A binder for this site on the DUF5071 domain-containing protein from Flavobacteriales faces a mixed chemical problem. The target's helices display leucines and isoleucines among charged side chains, mostly positive ones, so a partner has to cover greasy surface while accommodating the charges around it. The structures and binding changes described here all come from a computational model, and none is an experimental observation.

Target sequence: MLSEIPDIENKTEALYLYLQSNASDNEGDSWNYHHNPKIVSHINNLSKDDCENFTSEIWNWKKEIIFDLADPFLHIVNPNLNGSYLYCKLILHMDDMESQEYLIQNIQIIHNIPKKTHPIDFYLDLAKKILTINKKNNENYNYAVEQIRLKIITEKS

Starting minibinder, 94 residues: SSELIKDIKETLEKAKKEMGDDPLEIKIYNLLKNAYEKIKAGEKLSAEEKKEMLDEIYEGLKEFKASAGNDKEGIVVLMIFEVAYNEIYQAFNQ

Modelled complex:
């Protein structure tokens, strides 16, 4: 297991290698107090060019590896990234119910995505995905759909 | 503005792609399209005329939301219609 993110030129690959090396760590305290702060620090210190590479490349990662970025995305302050957008894109990217049940708990961060920065199709696709897997009487899924609807209707105002 | 006219056009195209043969969906689409055509043509409308058109669309949307309930396809169409309504509202109130 890598104890540090590798110091290599490709900062996105460095992060992937770190996450892959620690994928078998099942300790919640390791993630909360060790891995996530380190991952957040790495992402927050990316240059503009490294942010562009990061946002283009992470969607090619194995789904179990990129899913570990869910909590770090909530803490991004790098001005060249929007953590709330990346989080919502992760909801769109994941296909299994367990991942969706975890991710939708933070759906309200959708309102932190700046207006007029993404096509309406992004939000429509997100709504369609939640509706496809939504159990009709699940309050968390119904809440998520309503938050997406509110974002869509205010997106161009 | 030409940007807002383009936005309304694109939103109506998305609505047409997603909607089906439901008479209420067709009614609302036609109301939105009528408003769009007047905006595109640069037609001079009074404040009262704009309000009447917006109120008619709004009442249609309320009826459609009630009719659609939890139907997944209906909810998607409703979201697109609401975007078009807001774009038209913005165009009328620039």
């Amino acid at each position: 297991m890598l104890s540090e993110i590798p110091d290599i030129e490709n900062k996105t690959e460095a992060l992937y290698l770190y996450l892959q090396s620690n994928a078998s760590d099942n300790e919640g305290d390791s993630w909360n107090y060790h891995h996530n702060p380190k991952i957040v620090s790495h992402i927050n210190n990316l240059s503009k060019d490294d942010c562009e590479n990061f946002t283009s490349e992470i969607w090619n990662w194995k789904k179990e590896i990129i899913f570990d970025l869910a909590d770090p995305f909530l803490h991004i302050v790098n001005p060249n990234l929007n953590g709330s957008y990346l989080y919502c894109k992760l909801i769109l990217h994941m296909d299994d119910m367990e991942s969706q049940e975890y991710l939708i708990q933070n759906i309200q961060i959708i309102h932190n995505i700046p207006k007029k920065t993404h096509p309406i199709d992004f939000y429509l696709d997100l709504a369609k995905k939640i509706l496809t897997i939504n159990k009709k009487n699940n309050e968390n899924y119904n809440y998520a759909v309503e938050q997406i609807r509110l974002k869509i209707i205010t997106e161009k105002s | 503005s030409s940007e807002l006219i383009k936005d309304i056009k694109e939103t109506l195209e998305k609505a047409k792609k997603e909607m089906g043969d439901d008479p209420l969906e067709i009614k609302i689409y036609n109301l939105l399209k009528n408003a769009y055509e007047k905006i595109k043509a640069g037609e001079k409308l009074s404040a009262e005329e704009k309000k009447e058109m917006l109120d008619e669309i709004y009442e249609g949307l309320k009826e459609f939301k009630a009719s659609a309930g939890n139907d997944k396809e209906g909810i998607v169409v409703l979201m697109i219609f609401e975007v078009a309504y807001n774009e038209i509202y913005q165009a009328f109130n620039q």

Every substitution is in the binder, which meets the target mainly through helices 1 and 4. Each step is compared with the reference, the best design so far, beginning with this one.

## Step 1: Positions 7 and 79

Q: D7 in helix 1 forms a salt bridge with target K156, and M79 in helix 4 rests against target A127 and R149. What do D7->P and M79->Y do?

A: They are predicted to diminish binding, and no reliable complex emerges. Proline may disturb the helix, or the rigid tyrosine ring may not fit where methionine does.

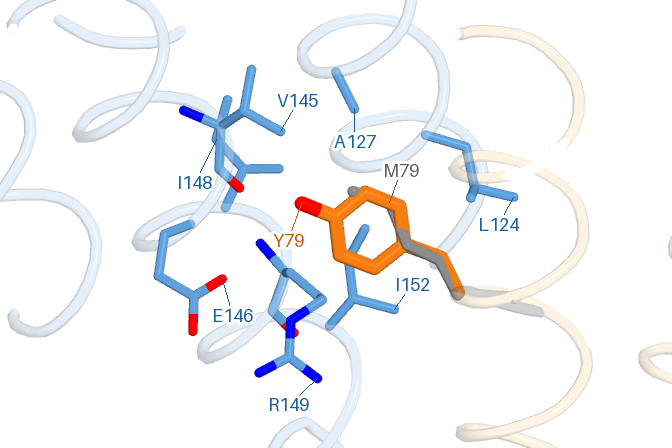
M79->Y laid onto the earlier pose near target A127, R149 and I152, with the old side chain gray, the new one orange and target residues blue. These views use one predicted model apiece and draw its polar contacts as dashes; the text follows the consensus of the predictions, so the two can differ.

## Step 2: Positions 14 and 82

Q: K14 in helix 1 pairs with target D121, while E82 in helix 4 pairs with target R149 and touches I153. What follows from K14->N and E82->Q?

A: The variant is predicted to bind more weakly. Its placement is uncertain, but both substitutions remove a salt-bridging charge, and either loss could be responsible.

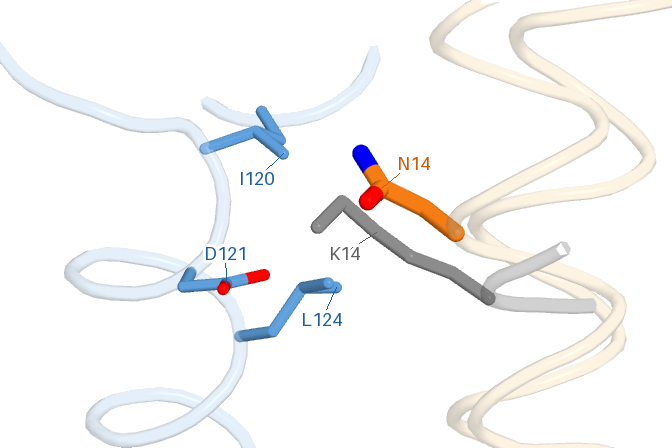
K14->N near target I120, D121 and L124.

## Step 3: Positions 14 and 90

Q: K14 bridges to target D121, and Q90 in helix 4 hydrogen-bonds to the backbone of target K156. How do K14->R and Q90->Y fare?

A: They are predicted to be tolerated, with about the same result, so the reference stays. R14 pairs with target D121 and D125 but approaches the like charge of K128, while Y90 finds no lasting partner. Gains and losses may cancel.

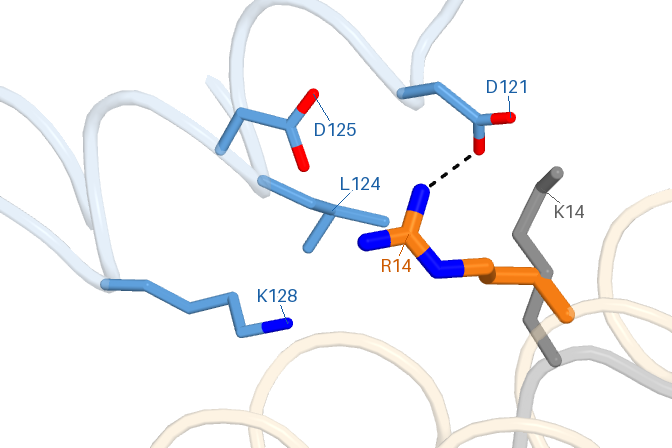
K14->R near target D121, L124, D125 and K128.

## Step 4: Position 79

Q: M79 lies against target A127 and R149. What happens with M79->A alone?

A: It is predicted to be damaging, and the model cannot place the binder with confidence. Alanine probably leaves a gap that the long nonpolar methionine fills.

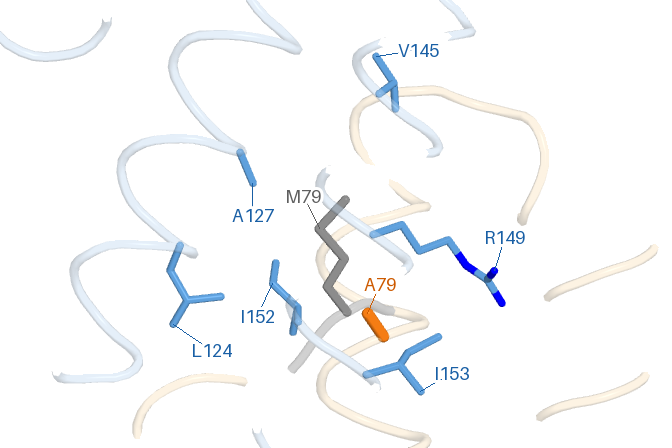
M79->A near target A127, R149 and I152.

## Step 5: Positions 14 and 79

Q: Suppose K14->R, at the bridge to target D121, accompanies M79->Q, beside target A127 and R149. What results?

A: The variant is inferior by the score and has no dependable pose. Since R14 is tolerated in step 3, suspicion falls on glutamine, which is about as long as methionine but polar.

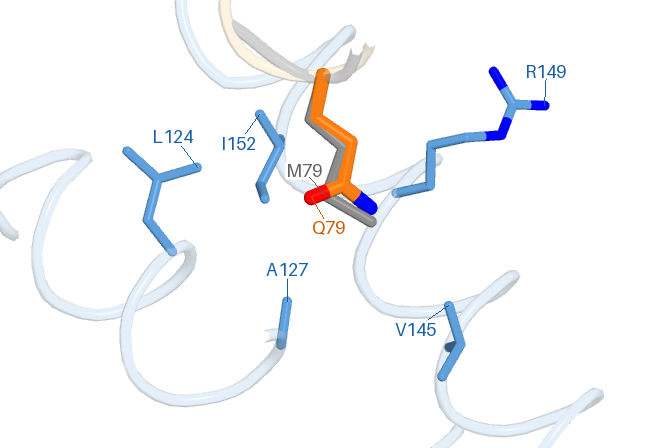
M79->Q laid onto the earlier pose near target L124, A127, R149 and I152.

## Step 6: Positions 72 and 90

Q: K72 in helix 4 touches target L131 and hydrogen-bonds to the backbone of L131 and T132. Q90 bonds to the backbone of target K156. What do K72->E and Q90->K do?

A: They are predicted to boost binding greatly, and both enter the reference. E72 lies against target L131 and K135 and hydrogen-bonds to T132, while K90 has no steady partner. Elsewhere, binder T11 gains a hydrogen bond to target K156 as D7 loses its bridge. An acid plausibly suits this lysine-rich patch, although neither substitution is tested alone.

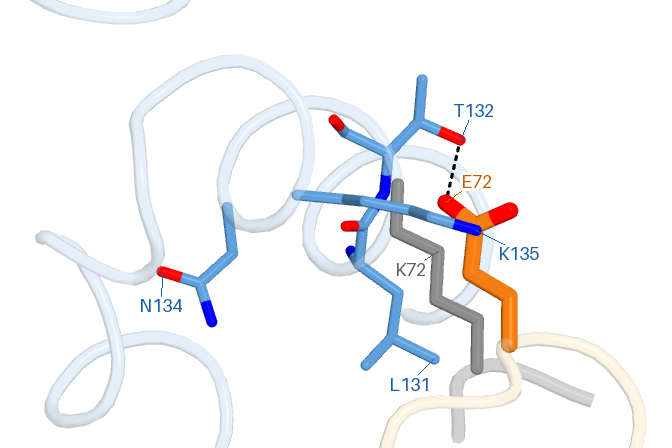
K72->E near target L131, T132 and K135.

## Step 7: Position 65

Q: K65 in helix 3, initially near target R149, now has no lasting target contact. What is the effect of K65->Y?

A: The variant is predicted to bind far more weakly. No trustworthy pose is found, and the contacts do not explain the loss.

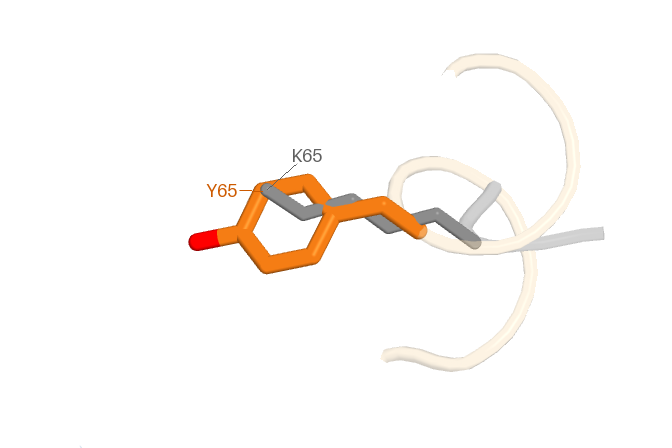
K65->Y, with no target residue close enough to be drawn.

## Step 8: Positions 10 and 70

Q: E10 in helix 1 has no steady partner, and the loop residue N70 only grazes target E139. What comes of E10->S and N70->R?

A: Predicted binding is essentially unchanged, and neither is kept. Neither new side chain engages the target consistently, which suggests that both positions are peripheral.

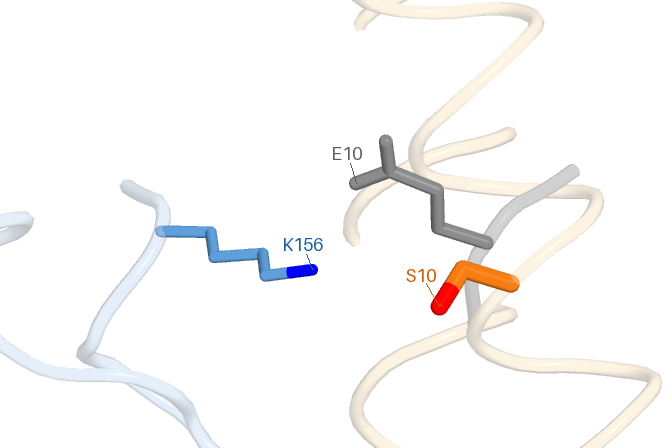
E10->S near target K156.

## Step 9: Positions 18 and 72

Q: E18 in helix 1 pairs with target K128, and E72 contacts target L131, T132 and K135. What do E18->K and E72->R do?

A: They are predicted to be severely damaging, leaving no credible complex. Both put positive charge beside target lysines, so repulsion is a likely cause, though the share of each is unknown.

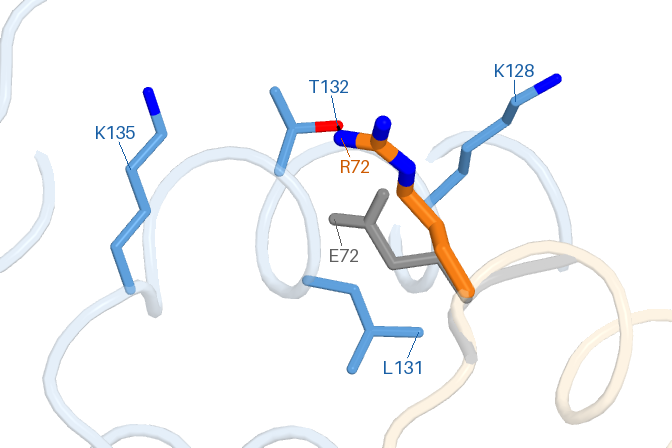
E72->R near target K128, L131, T132 and K135.

## Step 10: Position 76

Q: V76 in helix 4 leans on target K128. How does V76->I compare?

A: It is predicted to bind more tightly and becomes the reference. I76 reaches target A127 and L131 as well as K128, and binder V83 gains contact with target I120, although the T11 hydrogen bond goes. The added carbon probably fills nonpolar space that valine leaves open.

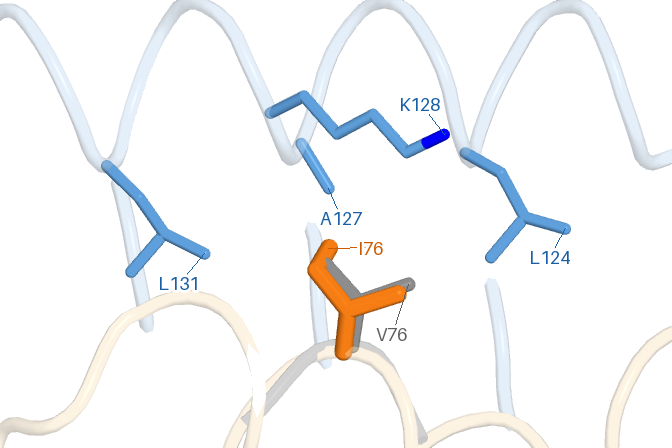
V76->I near target A127, K128 and L131.

## Step 11: Positions 58 and 86

Q: Y58 in helix 3 makes no regular target contact, and N86 in helix 4 hydrogen-bonds to the backbone of target I153. What follows from Y58->L and N86->M?

A: The pair is far inferior by the score. M86 trades the hydrogen bond for contact with target K156 and S157, and binder V83 shifts from target I120 to K156. L58 makes no steady contact. The cost could lie in that shift or in altered packing within the binder.

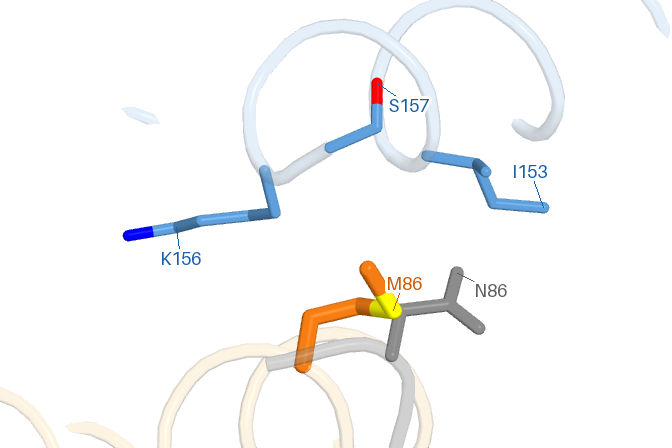
N86->M near target I153, K156 and S157.

## Step 12: Positions 72 and 79

Q: E72 now rests on target L131 and K135, and M79 on target R149 and I152. What about E72->R with M79->Q?

A: Predicted binding diminishes sharply, and the pose becomes unreliable. As in steps 5 and 9, a polar group at 79 or a positive charge at 72 may be to blame.

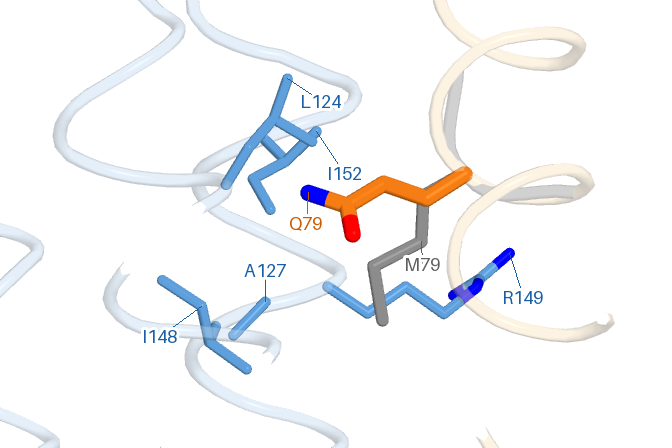
M79->Q laid onto the earlier pose near target A127, R149 and I152.

## Step 13: Positions 66 and 86

Q: A66 in helix 3 has no stable target contact, and N86 bonds to the backbone of target I153. How do A66->V and N86->M fare?

A: This variant is predicted to bind much more weakly. V66 gains no partner, M86 touches target K156, and binder V83 leaves target I120 and I152 for K156. The recurring shift hints that M86 and V83 fit poorly together, though V66 may also contribute.

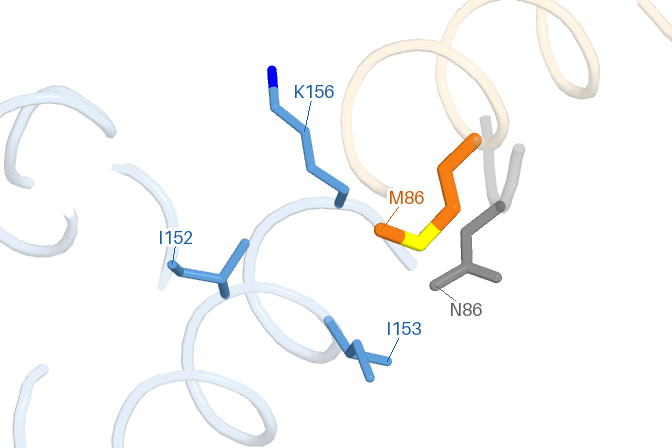
N86->M near target I152, I153 and K156.

## Step 14: Positions 83 and 86

Q: V83 in helix 4 sits against target I120 and I152, one turn from the bond between N86 and target I153. What do V83->A and N86->M do?

A: Together they are predicted to be advantageous, and both join the reference. A83 only brushes the target, M86 covers target I153, K156 and S157, and binder M79 adds contacts with target L124 and A127. The smaller alanine may let the helix settle with methionine in place, which would fit steps 11 and 13. Those steps carry other substitutions, however, so the coupling remains an inference.

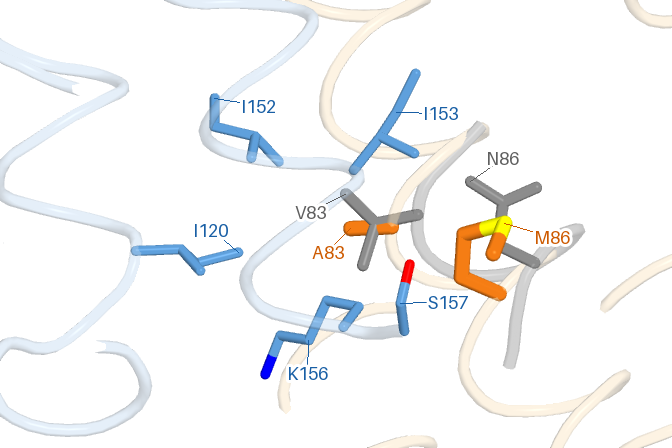
V83->A and N86->M near target I120, I152, I153, K156 and S157.

## Step 15: Positions 83 and 87

Q: A83 lightly touches target I120, I152 and K156, and E87 in helix 4 forms a salt bridge with that lysine. What results from A83->Q and E87->R?

A: They are predicted to diminish binding greatly. Q83 and R87 hydrogen-bond to the backbone of target I152 and K156, respectively, and binder E3 and E10 gain salt bridges. Yet the E87 bridge disappears, as does the contact of M79 with target L124. Crowding at 83 or charge reversal at 87 may outweigh the new bonds.

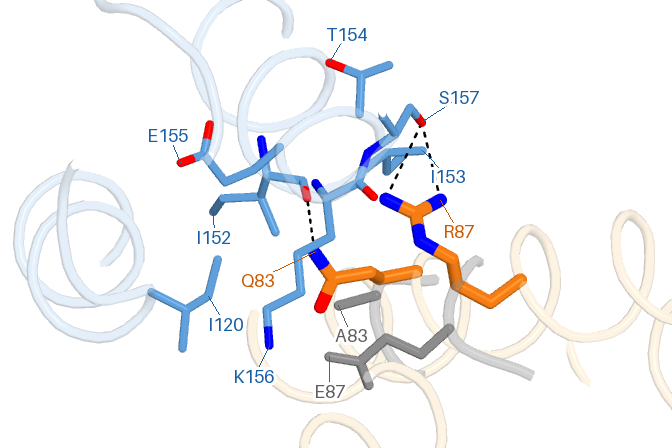
A83->Q and E87->R near target I120, I152 and K156.

## Step 16: Positions 7 and 76

Q: D7 currently lacks a steady partner, while I76 nestles against target A127, K128 and L131. What is the effect of D7->E and I76->K?

A: The result is far inferior by the score. E7 forms a salt bridge with target K156, but K76 merely skims target L131, and binder M79 loses target L124. Lysine probably gives up nonpolar packing while bringing like charge toward target K128.

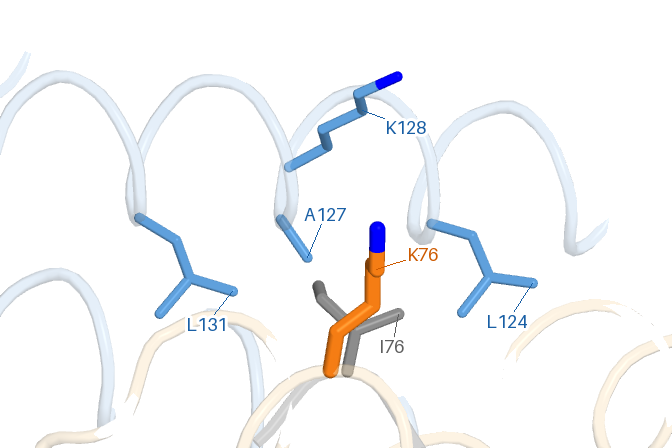
I76->K near target L124, A127, K128 and L131.

## The resulting design

The best design overall comes from step 14 and carries K72->E, V76->I, V83->A, N86->M and Q90->K. It is predicted to bind far more tightly than the starting design, with a confidently modelled interface.

Final sequence: SSELIKDIKETLEKAKKEMGDDPLEIKIYNLLKNAYEKIKAGEKLSAEEKKEMLDEIYEGLKEFKASAGNDEEGIIVLMIFEAAYMEIYKAFNQ

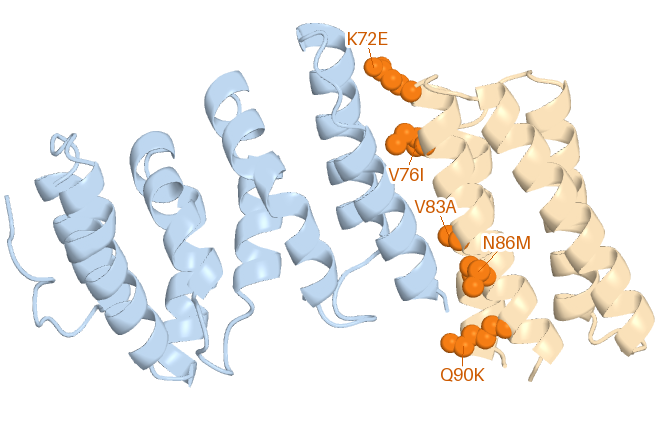
The whole final complex, with the target pale blue, the binder pale orange and side chains that differ from the start as orange spheres.

## What this target wants

The predictions favor a nonpolar stripe along binder helix 4, with I75, I76, M79 and I80 covering target L124, A127, L131 and I152. Single substitutions give the clearest evidence: isoleucine is preferred to valine at 76, and methionine to alanine at 79. Further along, methionine at 86 is favored in combination with a small residue at 83.

Around this stripe, the favored designs match the target's charges. Binder K14 pairs with target D121, E18 with K128, E82 with R149 and E87 with K156, while E72 sits by target L131, near K135. Support for these charges comes only from combined substitutions.

The predictions argue against tyrosine at 65, for reasons the contacts leave open. With less certainty, they disfavor polar or aromatic replacements at 79, glutamine at 83, and positive charge at 18, 72, 76 or 87. New polar contacts at the edge do not appear to repay lost packing at the center.